User: The target is a peptidase C39 domain-containing protein from Flavobacteriales.

Target sequence: MIAQERSMSCVAACVRQYCKDLGISNILSEKKIFEIVGIKNLDEGLDELELLRILEDIFKDKEVIASNYFRNVGANFSEIAKDISKEGSWLASIHPLNGQKHAVIVDKIIENKVYIRDPWPIEGIGKGNGVEAIVNLDDFVYSWVKAGANKYKVK

Starting minibinder: GYIEKVKEIHEYANRFGLNIELNVKRLKSGRYKVVISLDDGDEFIFESVTKSELKRFLEILRQ

Predicted starting complex, target first:
Amino acid sequence: MIAQERSMSCVAACVRQYCKDLGISNILSEKKIFEIVGIKNLDEGLDELELLRILEDIFKDKEVIASNYFRNVGANFSEIAKDISKEGSWLASIHPLNGQKHAVIVDKIIENKVYIRDPWPIEGIGKGNGVEAIVNLDDFVYSWVKAGANKYKVK
Amino acid sequence: GYIEKVKEIHEYANRFGLNIELNVKRLKSGRYKVVISLDDGDEFIFESVTKSELKRFLEILRQ
């Protein structure tokens, strides 16, 4: 997993890794990714709509899918996340209980285990790669729904 | 307008226990095409939504 280079660049790092997964050989720098949406202050986070604009700019000849899901009576976000994951890896925003909003790549969900790639390096910014992690499904869903239950994919 | 319609969709989905999915595409104008889908097959298409309206849609539907 490509590590984020700045404290607020998790979205950019996820985009860089996703491009690599899709076979793009010329991976844009984080700075170039922020420039797509006109952001000069690299200490600001990128929001949902900026992520959409970034993906559409990079993948002009592909379909970019941007979705949000919402709580109602009978909503089953665990089943929604599992259904999304059946079609391959996707980008998600999460809001961990004791952390800031964050971006991750979800690779698969098997039973109650969510397999993610997280651009945040264990040792901190500038100290190695991002991580592959396994998160409990209920914990993932809680943080995913708190962040707005969004999905981004390129087909 | 758009905001009142989204409130109606939200109330309807909650009344009948329907899941809500919102799909977004950015237009060349810088506005957004938004499709709200319910799992009973209903779709509600908003052809030209501003960024501020879209943020309000998300707030309403997250209630």
């Amino acid at each position: 997993m490509i590590a984020q280079e700045r404290s607020m660049s998790c979205v950019a790092a996820c985009v860089r890794q996703y491009c690599k997964d899709l076979g793009i050989s010329n991976i844009l720098s984080e700075k170039k990714i922020f420039e797509i949406v006109g952001i000069k202050n690299l200490d600001e986070g990128l929001d949902e709509l900026e992520l959409l604009r970034i993906l559409e700019d990079i993948f002009k000849d592909k379909e970019v899918i941007a979705s949000n899901y919402f709580r109602n009576v009978g909503a089953n976000f665990s089943e929604i996340a599992k259904d999304i994951s059946k079609e391959g890896s996707w980008l998600a925003s999460i809001h961990p209980l004791n952390g800031q909003k964050h971006a991750v790549i979800v690779d698969k969900i098997i039973e109650n285990k969510v397999y993610i790639r997280d651009p945040w390096p264990i040792e901190g910014i500038g100290k190695g790669n991002g991580v592959e992690a396994i998160v409990n499904l209920d914990d993932f869903v809680y943080s995913w729904v708190k962040a707005g239950a969004n999905k981004y994919k390129v087909k | 307008g758009y905001i009142e319609k989204v409130k109606e969709i939200h109330e309807y989905a909650n009344r009948f226990g329907l899941n809500i999915e919102l799909n977004v595409k950015r237009l060349k104008s810088g506005r957004y095409k938004v499709v709200i889908s319910l799992d009973d097959g209903d779709e509600f298409i908003f052809e030209s939504v501003t960024k501020s309206e879209l943020k309000r849609f998300l707030e309403i539907l997250r209630q």

Model: All structures and binding effects described here are predicted by computation, not measured in a laboratory.

User: What happens if the binder changes from E to D at position 21 and from L to K at position 61?

Model: The pair is predicted to weaken binding. In the starting design, E21 on the binder's first strand hydrogen-bonds to target Y69 and rests against it, while L61 on the second helix touches target F70. The variant cannot be placed reliably, so its contacts are unknown and neither change can be singled out.

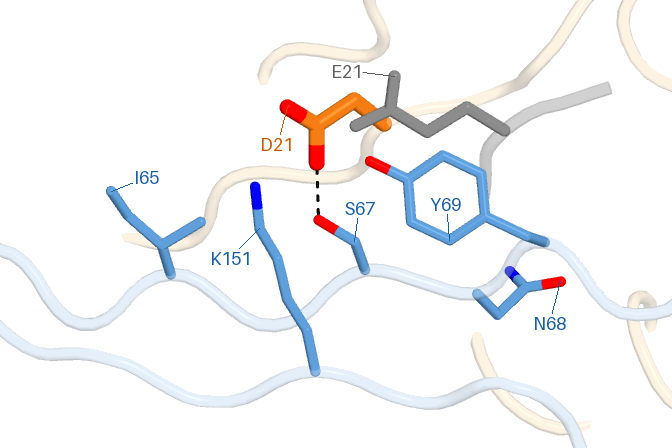
E to D at position 21 near target S67, N68 and Y69, with the old side chain gray, the new one orange and target residues blue. Throughout, dashed lines are the polar contacts of just the one model drawn; the text counts only contacts that most of the models share.

User: And E to Y at position 21, on its own?

Model: Predicted affinity is lower. An aromatic ring replaces the flexible acid that meets target Y69, but the binding arrangement is too uncertain to show why that hurts. The starting design remains the parent sequence.

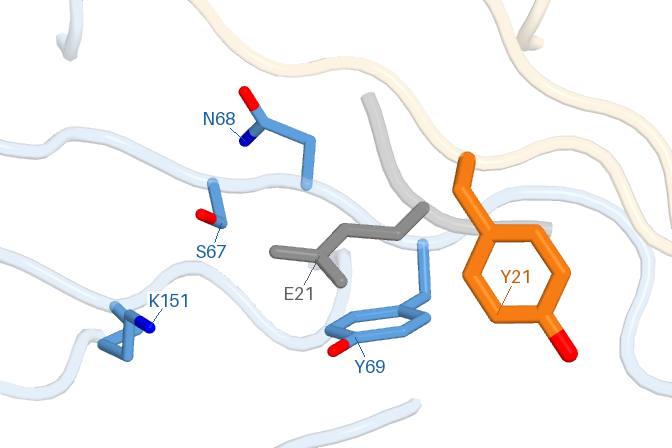
E to Y at position 21, with target S67, N68 and Y69.

User: What about L to E at position 22 with R to M at position 62?

Model: The modelled interaction gets weaker. Binder L22 on the first strand and R62 on the second helix both lie against target F70, and R62 also forms a salt bridge with target E48. Putting an acid by the ring or removing the positive charge could each be costly, but no dependable structure emerges to tell.

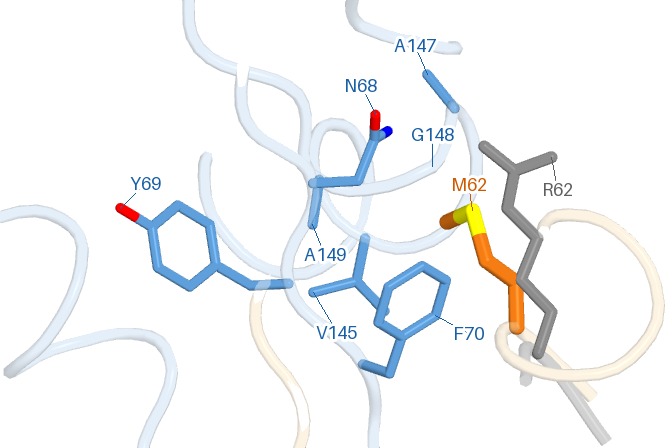
R to M at position 62, laid onto the earlier design's pose, near target N68, F70 and G148.

User: How does N to S at position 19 with I to F at position 20 fare?

Model: It gives a predicted loss. Binder N19, in a loop, only grazes the target around N72. I20 begins the first strand and meets target F70 through both backbone hydrogen bonding and side-chain contact. Where the variant sits is unclear, so the cause stays open.

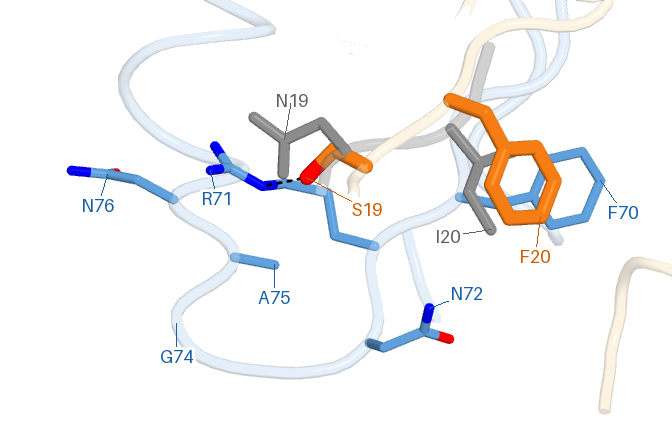
N to S at position 19 and I to F at position 20, with target F70, N72 and N76.

User: What does V to Y at position 24 do?

Model: It is predicted to strengthen binding greatly. Binder V24, on the first strand, touches target L52 and makes a backbone hydrogen bond with target A66. Y24 keeps both and also lies against target L49 and A66, so the ring probably covers a hydrophobic patch that valine is too small to fill. Next door, binder K25 gains a salt bridge with target E63. This design becomes the parent sequence.

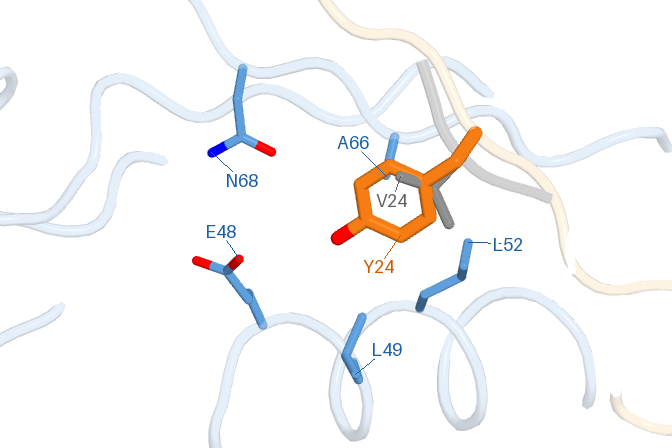
V to Y at position 24, with target L49, L52 and A66.

User: From there, what about I to F at position 20 with L to N at position 54?

Model: The predicted loss is large. In the parent sequence, I20 sits against target F70, while L54 on the second helix just brushes target L49. The variant has no trustworthy placement. Extra bulk at 20 may be responsible, but so may a polar residue at 54 unsettling the binder's helix.

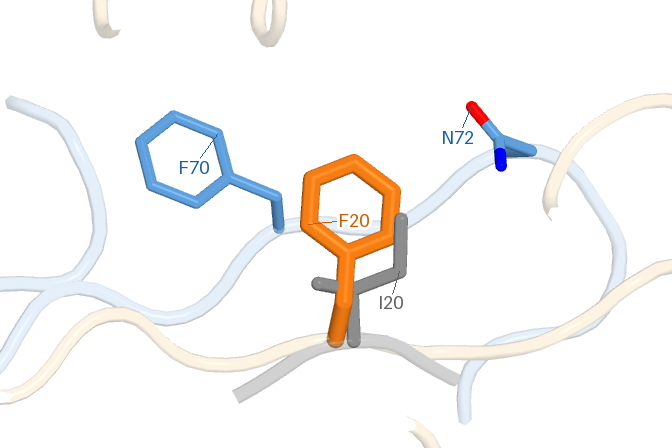
I to F at position 20, with target F70 and N72.

User: And L to M at position 22 with N to D at position 23?

Model: Predicted affinity is higher, and both changes enter the parent sequence. On the first strand, M22 keeps the backbone hydrogen bond to target N68 but loses leucine's contact with target F70. D23 hydrogen-bonds to target S67, as N23 does, and binder Y24 gains a hydrogen bond to target N68. The strand may settle more favorably, though neither change can be credited alone.

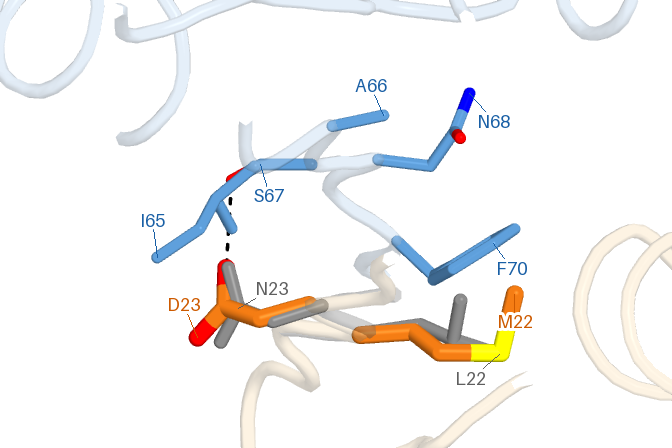
L to M at position 22 and N to D at position 23, with target S67, N68 and F70.

User: What is the effect of I to W at position 20?

Model: The modelled interaction gets much weaker. W20 retains isoleucine's backbone bonding and side-chain contact with target F70 and extends to target N72, which also gains a hydrogen bond from the backbone of binder A13. These added contacts don't explain the loss. Since both designs with F20 also fare poorly, a large ring may fit badly here.

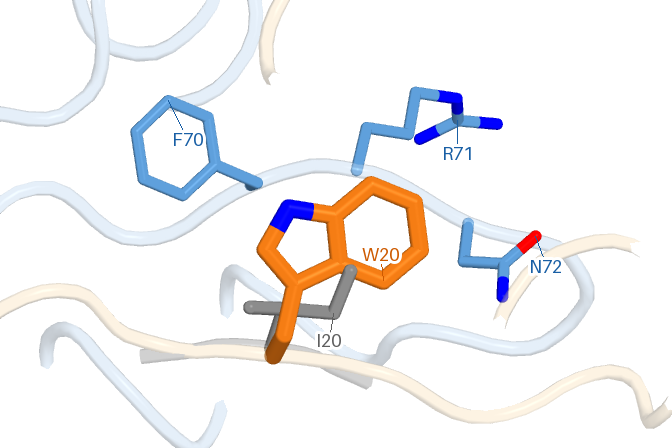
I to W at position 20, with target F70, R71 and N72.

User: What about E to I at position 21?

Model: This change is predicted to weaken binding. Both side chains lie against target Y69, so the contacts offer no clear reason. With the D and Y designs also losing ground, the position may prefer glutamate's combination of length and polarity.

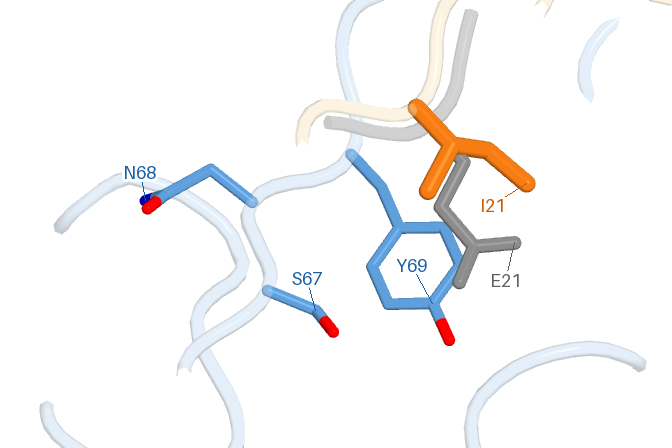
E to I at position 21, with target S67, N68 and Y69.

User: How about K to Y at position 25?

Model: That brings a predicted loss. Binder K25, on the first strand, lies along target E63 and forms a salt bridge with it. Y25 rests against target I65 instead, and that hydrophobic contact apparently does not repay the lost charge pairing.

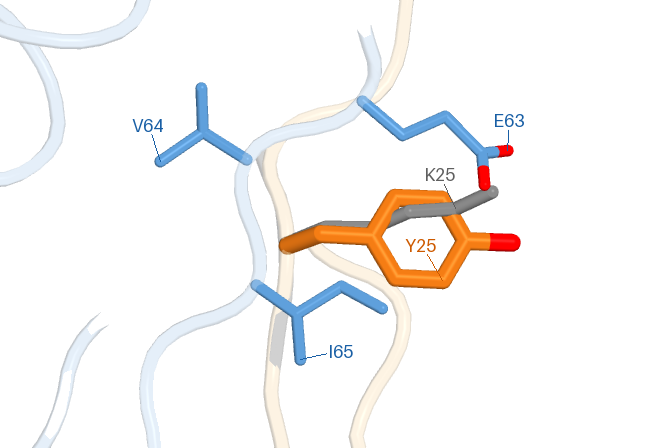
K to Y at position 25, with target E63, V64 and I65.

User: And N to W at position 19?

Model: Predicted affinity is essentially unchanged. N19 only skims the target from its loop, whereas W19 reaches target Y69, A75 and I80. The extra contact brings no net benefit, and the parent sequence keeps N19.

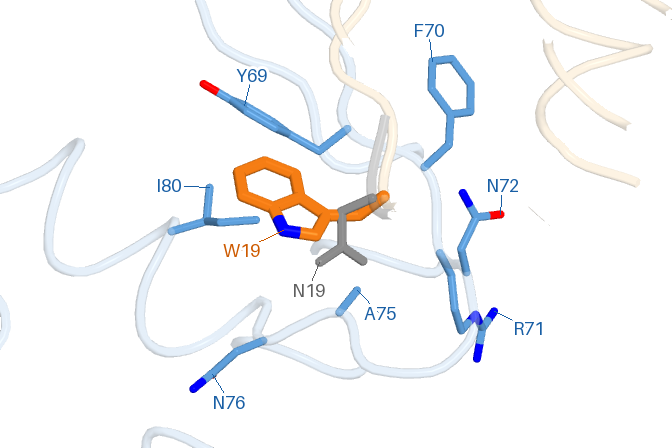
N to W at position 19, with target Y69, A75 and I80.

User: What happens with N to H at position 19 and D to K at position 23?

Model: Together they are predicted to weaken binding sharply. H19 gains contact with target A75 and I80, but K23 loses aspartate's hydrogen bond to target S67 and hardly meets the target. Binder E21 picks up hydrogen bonds to target S67 and Y69, while binder K25 loses its salt bridge with target E63. Since position 19 tolerates tryptophan, the charge reversal at 23 is the likelier cause, though it is not isolated.

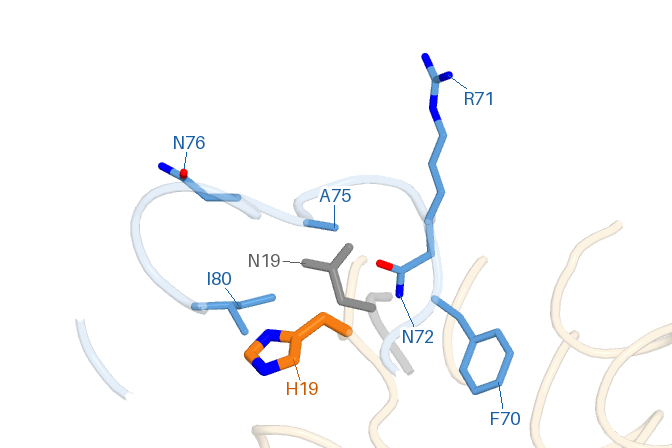
N to H at position 19, with target N72, A75 and I80.

User: What does L to R at position 61 do?

Model: Predicted affinity falls. Like L61, R61 touches target F70. It adds a salt bridge with target E48, hydrogen bonds with target N150 and the R71 backbone, and contact with target N68 and G148. Binder H10 now reaches F70, while binder R62 leaves it. The contacts alone don't account for the result, but burying a charge beside F70 may be costly, which would also fit the design with K61.

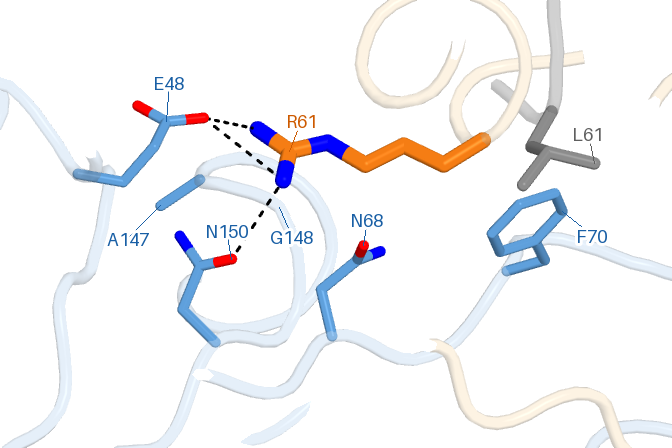
L to R at position 61, with target E48, N68, F70 and N150.

User: And M to L at position 22 with R to Y at position 26?

Model: The modelled interaction gets weaker. L22 keeps the backbone bond to target N68. Binder R26, on the first strand, lies against the like-charged target R53 and hydrogen-bonds through its backbone to target E56. Y26 removes that repulsion and touches target L52 and R53, but loses the E56 bond. Binder Y24 also loses its hydrogen bond to N68. Either change could be responsible.

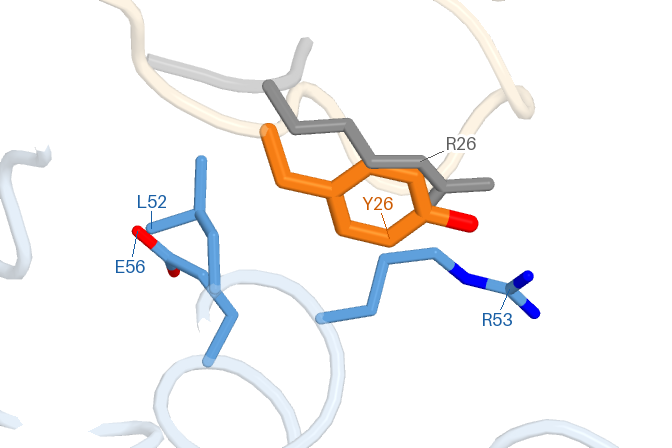
R to Y at position 26, with target L52, R53 and E56.

User: What about D to L at position 23 with Y to I at position 24?

Model: Predicted affinity is far lower. L23 cannot make aspartate's hydrogen bond to target S67. I24 keeps contact with target L52 and the backbone bond to A66, but gives up tyrosine's side-chain contacts with target L49, A66 and N68. As with K23, binder E21 takes over at S67 and binder K25 parts from target E63. Both changes plausibly contribute.

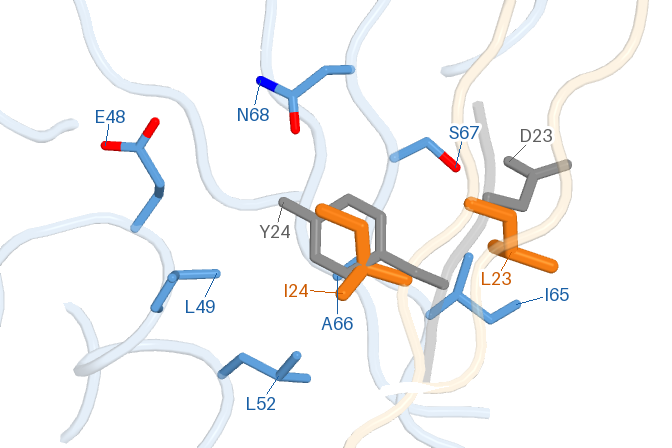
D to L at position 23 and Y to I at position 24, with target L49, L52, A66 and S67.

User: How does N to L at position 14 with Y to M at position 24 fare?

Model: There is a large predicted loss. Position 14, on the binder's first helix, only grazes target N72 with either residue. M24 stays against target A66 but loses L49, L52 and N68, although binder Y32 now reaches L52. Removing the ring is the probable cause, consistent with the V24 and I24 designs.

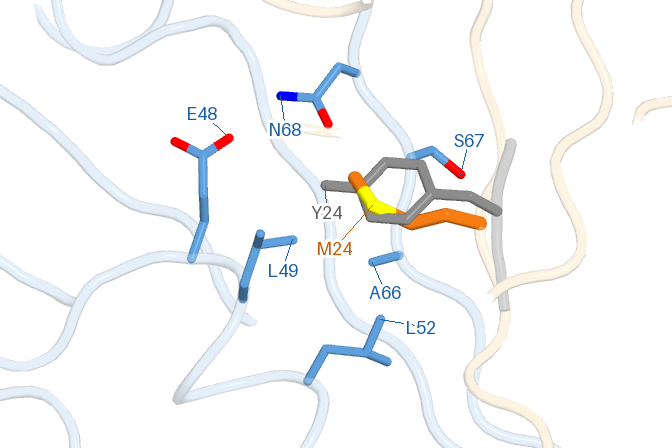
Y to M at position 24, with target L49, L52, A66 and N68.

User: And I to V at position 20?

Model: The modelled interaction stays about the same. V20 preserves both the backbone bonding and the side-chain contact with target F70, suggesting that a compact branched residue is enough. The parent sequence keeps I20.

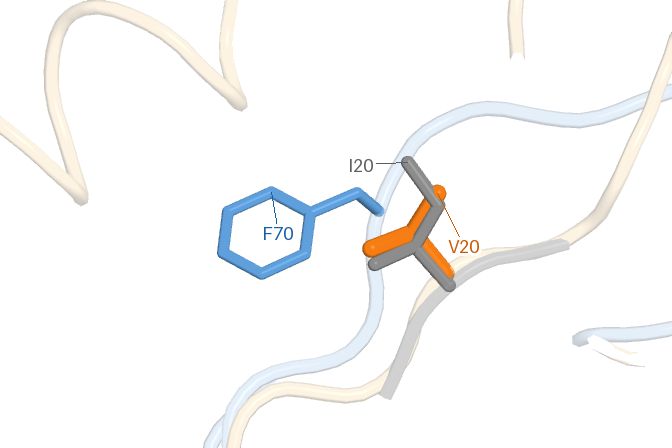
I to V at position 20, with target F70.

User: What about L to K at position 58?

Model: It produces a predicted gain and joins the parent sequence. L58, on the binder's second helix, rests against target N68 and F70. K58 instead forms a salt bridge with target E48 and a hydrogen bond to N68, while binder Y24 loses its own bond to N68. Lysine probably suits this polar spot better than leucine does.

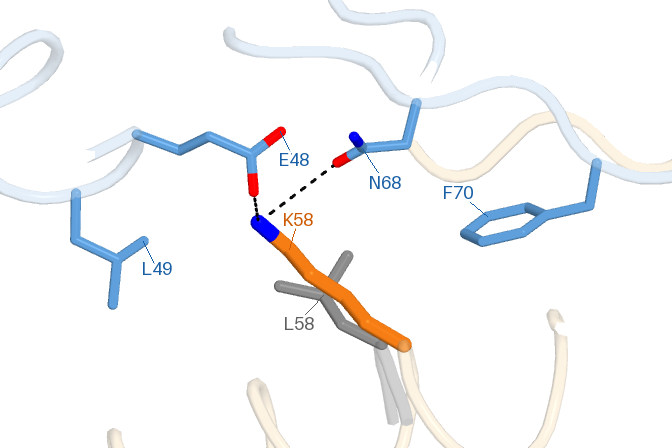
L to K at position 58, with target E48, N68 and F70.

User: Which design is best overall?

Model: The one carrying L to M at position 22, N to D at position 23, V to Y at position 24 and L to K at position 58. Its predicted affinity is far higher than the starting design's, and its interface is modelled with confidence.

Final sequence: GYIEKVKEIHEYANRFGLNIEMDYKRLKSGRYKVVISLDDGDEFIFESVTKSELKRFKEILRQ

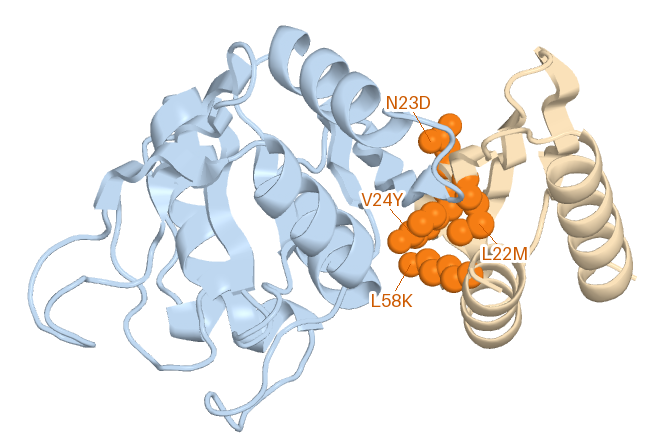
The final complex, with the target pale blue, the binder pale orange and side chains that differ from the start as orange spheres.

User: What does this target want from a binder?

Model: The predictions favor a binder strand that pairs with the target's strand, with backbone bonds from positions 20, 22 and 24 to target F70, N68 and A66. The clearest side-chain preference is tyrosine at 24, covering target L49, L52 and A66. Target F70 is best surrounded by moderate hydrophobic residues: I or V at 20, L at 61, and M at 22, which touches it in the final model, although M22 and D23 are supported only as a pair.

Around these, the predictions favor binder E21 against target Y69, D23 bonding to target S67, and lysines at 25 and 58 pairing with target E63 and E48. Binder R26 forms a salt bridge with target E56 in the final model, despite sitting near target R53. Position 19 appears tolerant.

They disfavor large rings at 20, replacing E21, smaller side chains at 24, losing the charge at 25 and a positive charge at 61. Designs without the hydrogen-bonding side chain at 23 also fare poorly. Additional contacts alone do not ensure higher predicted affinity.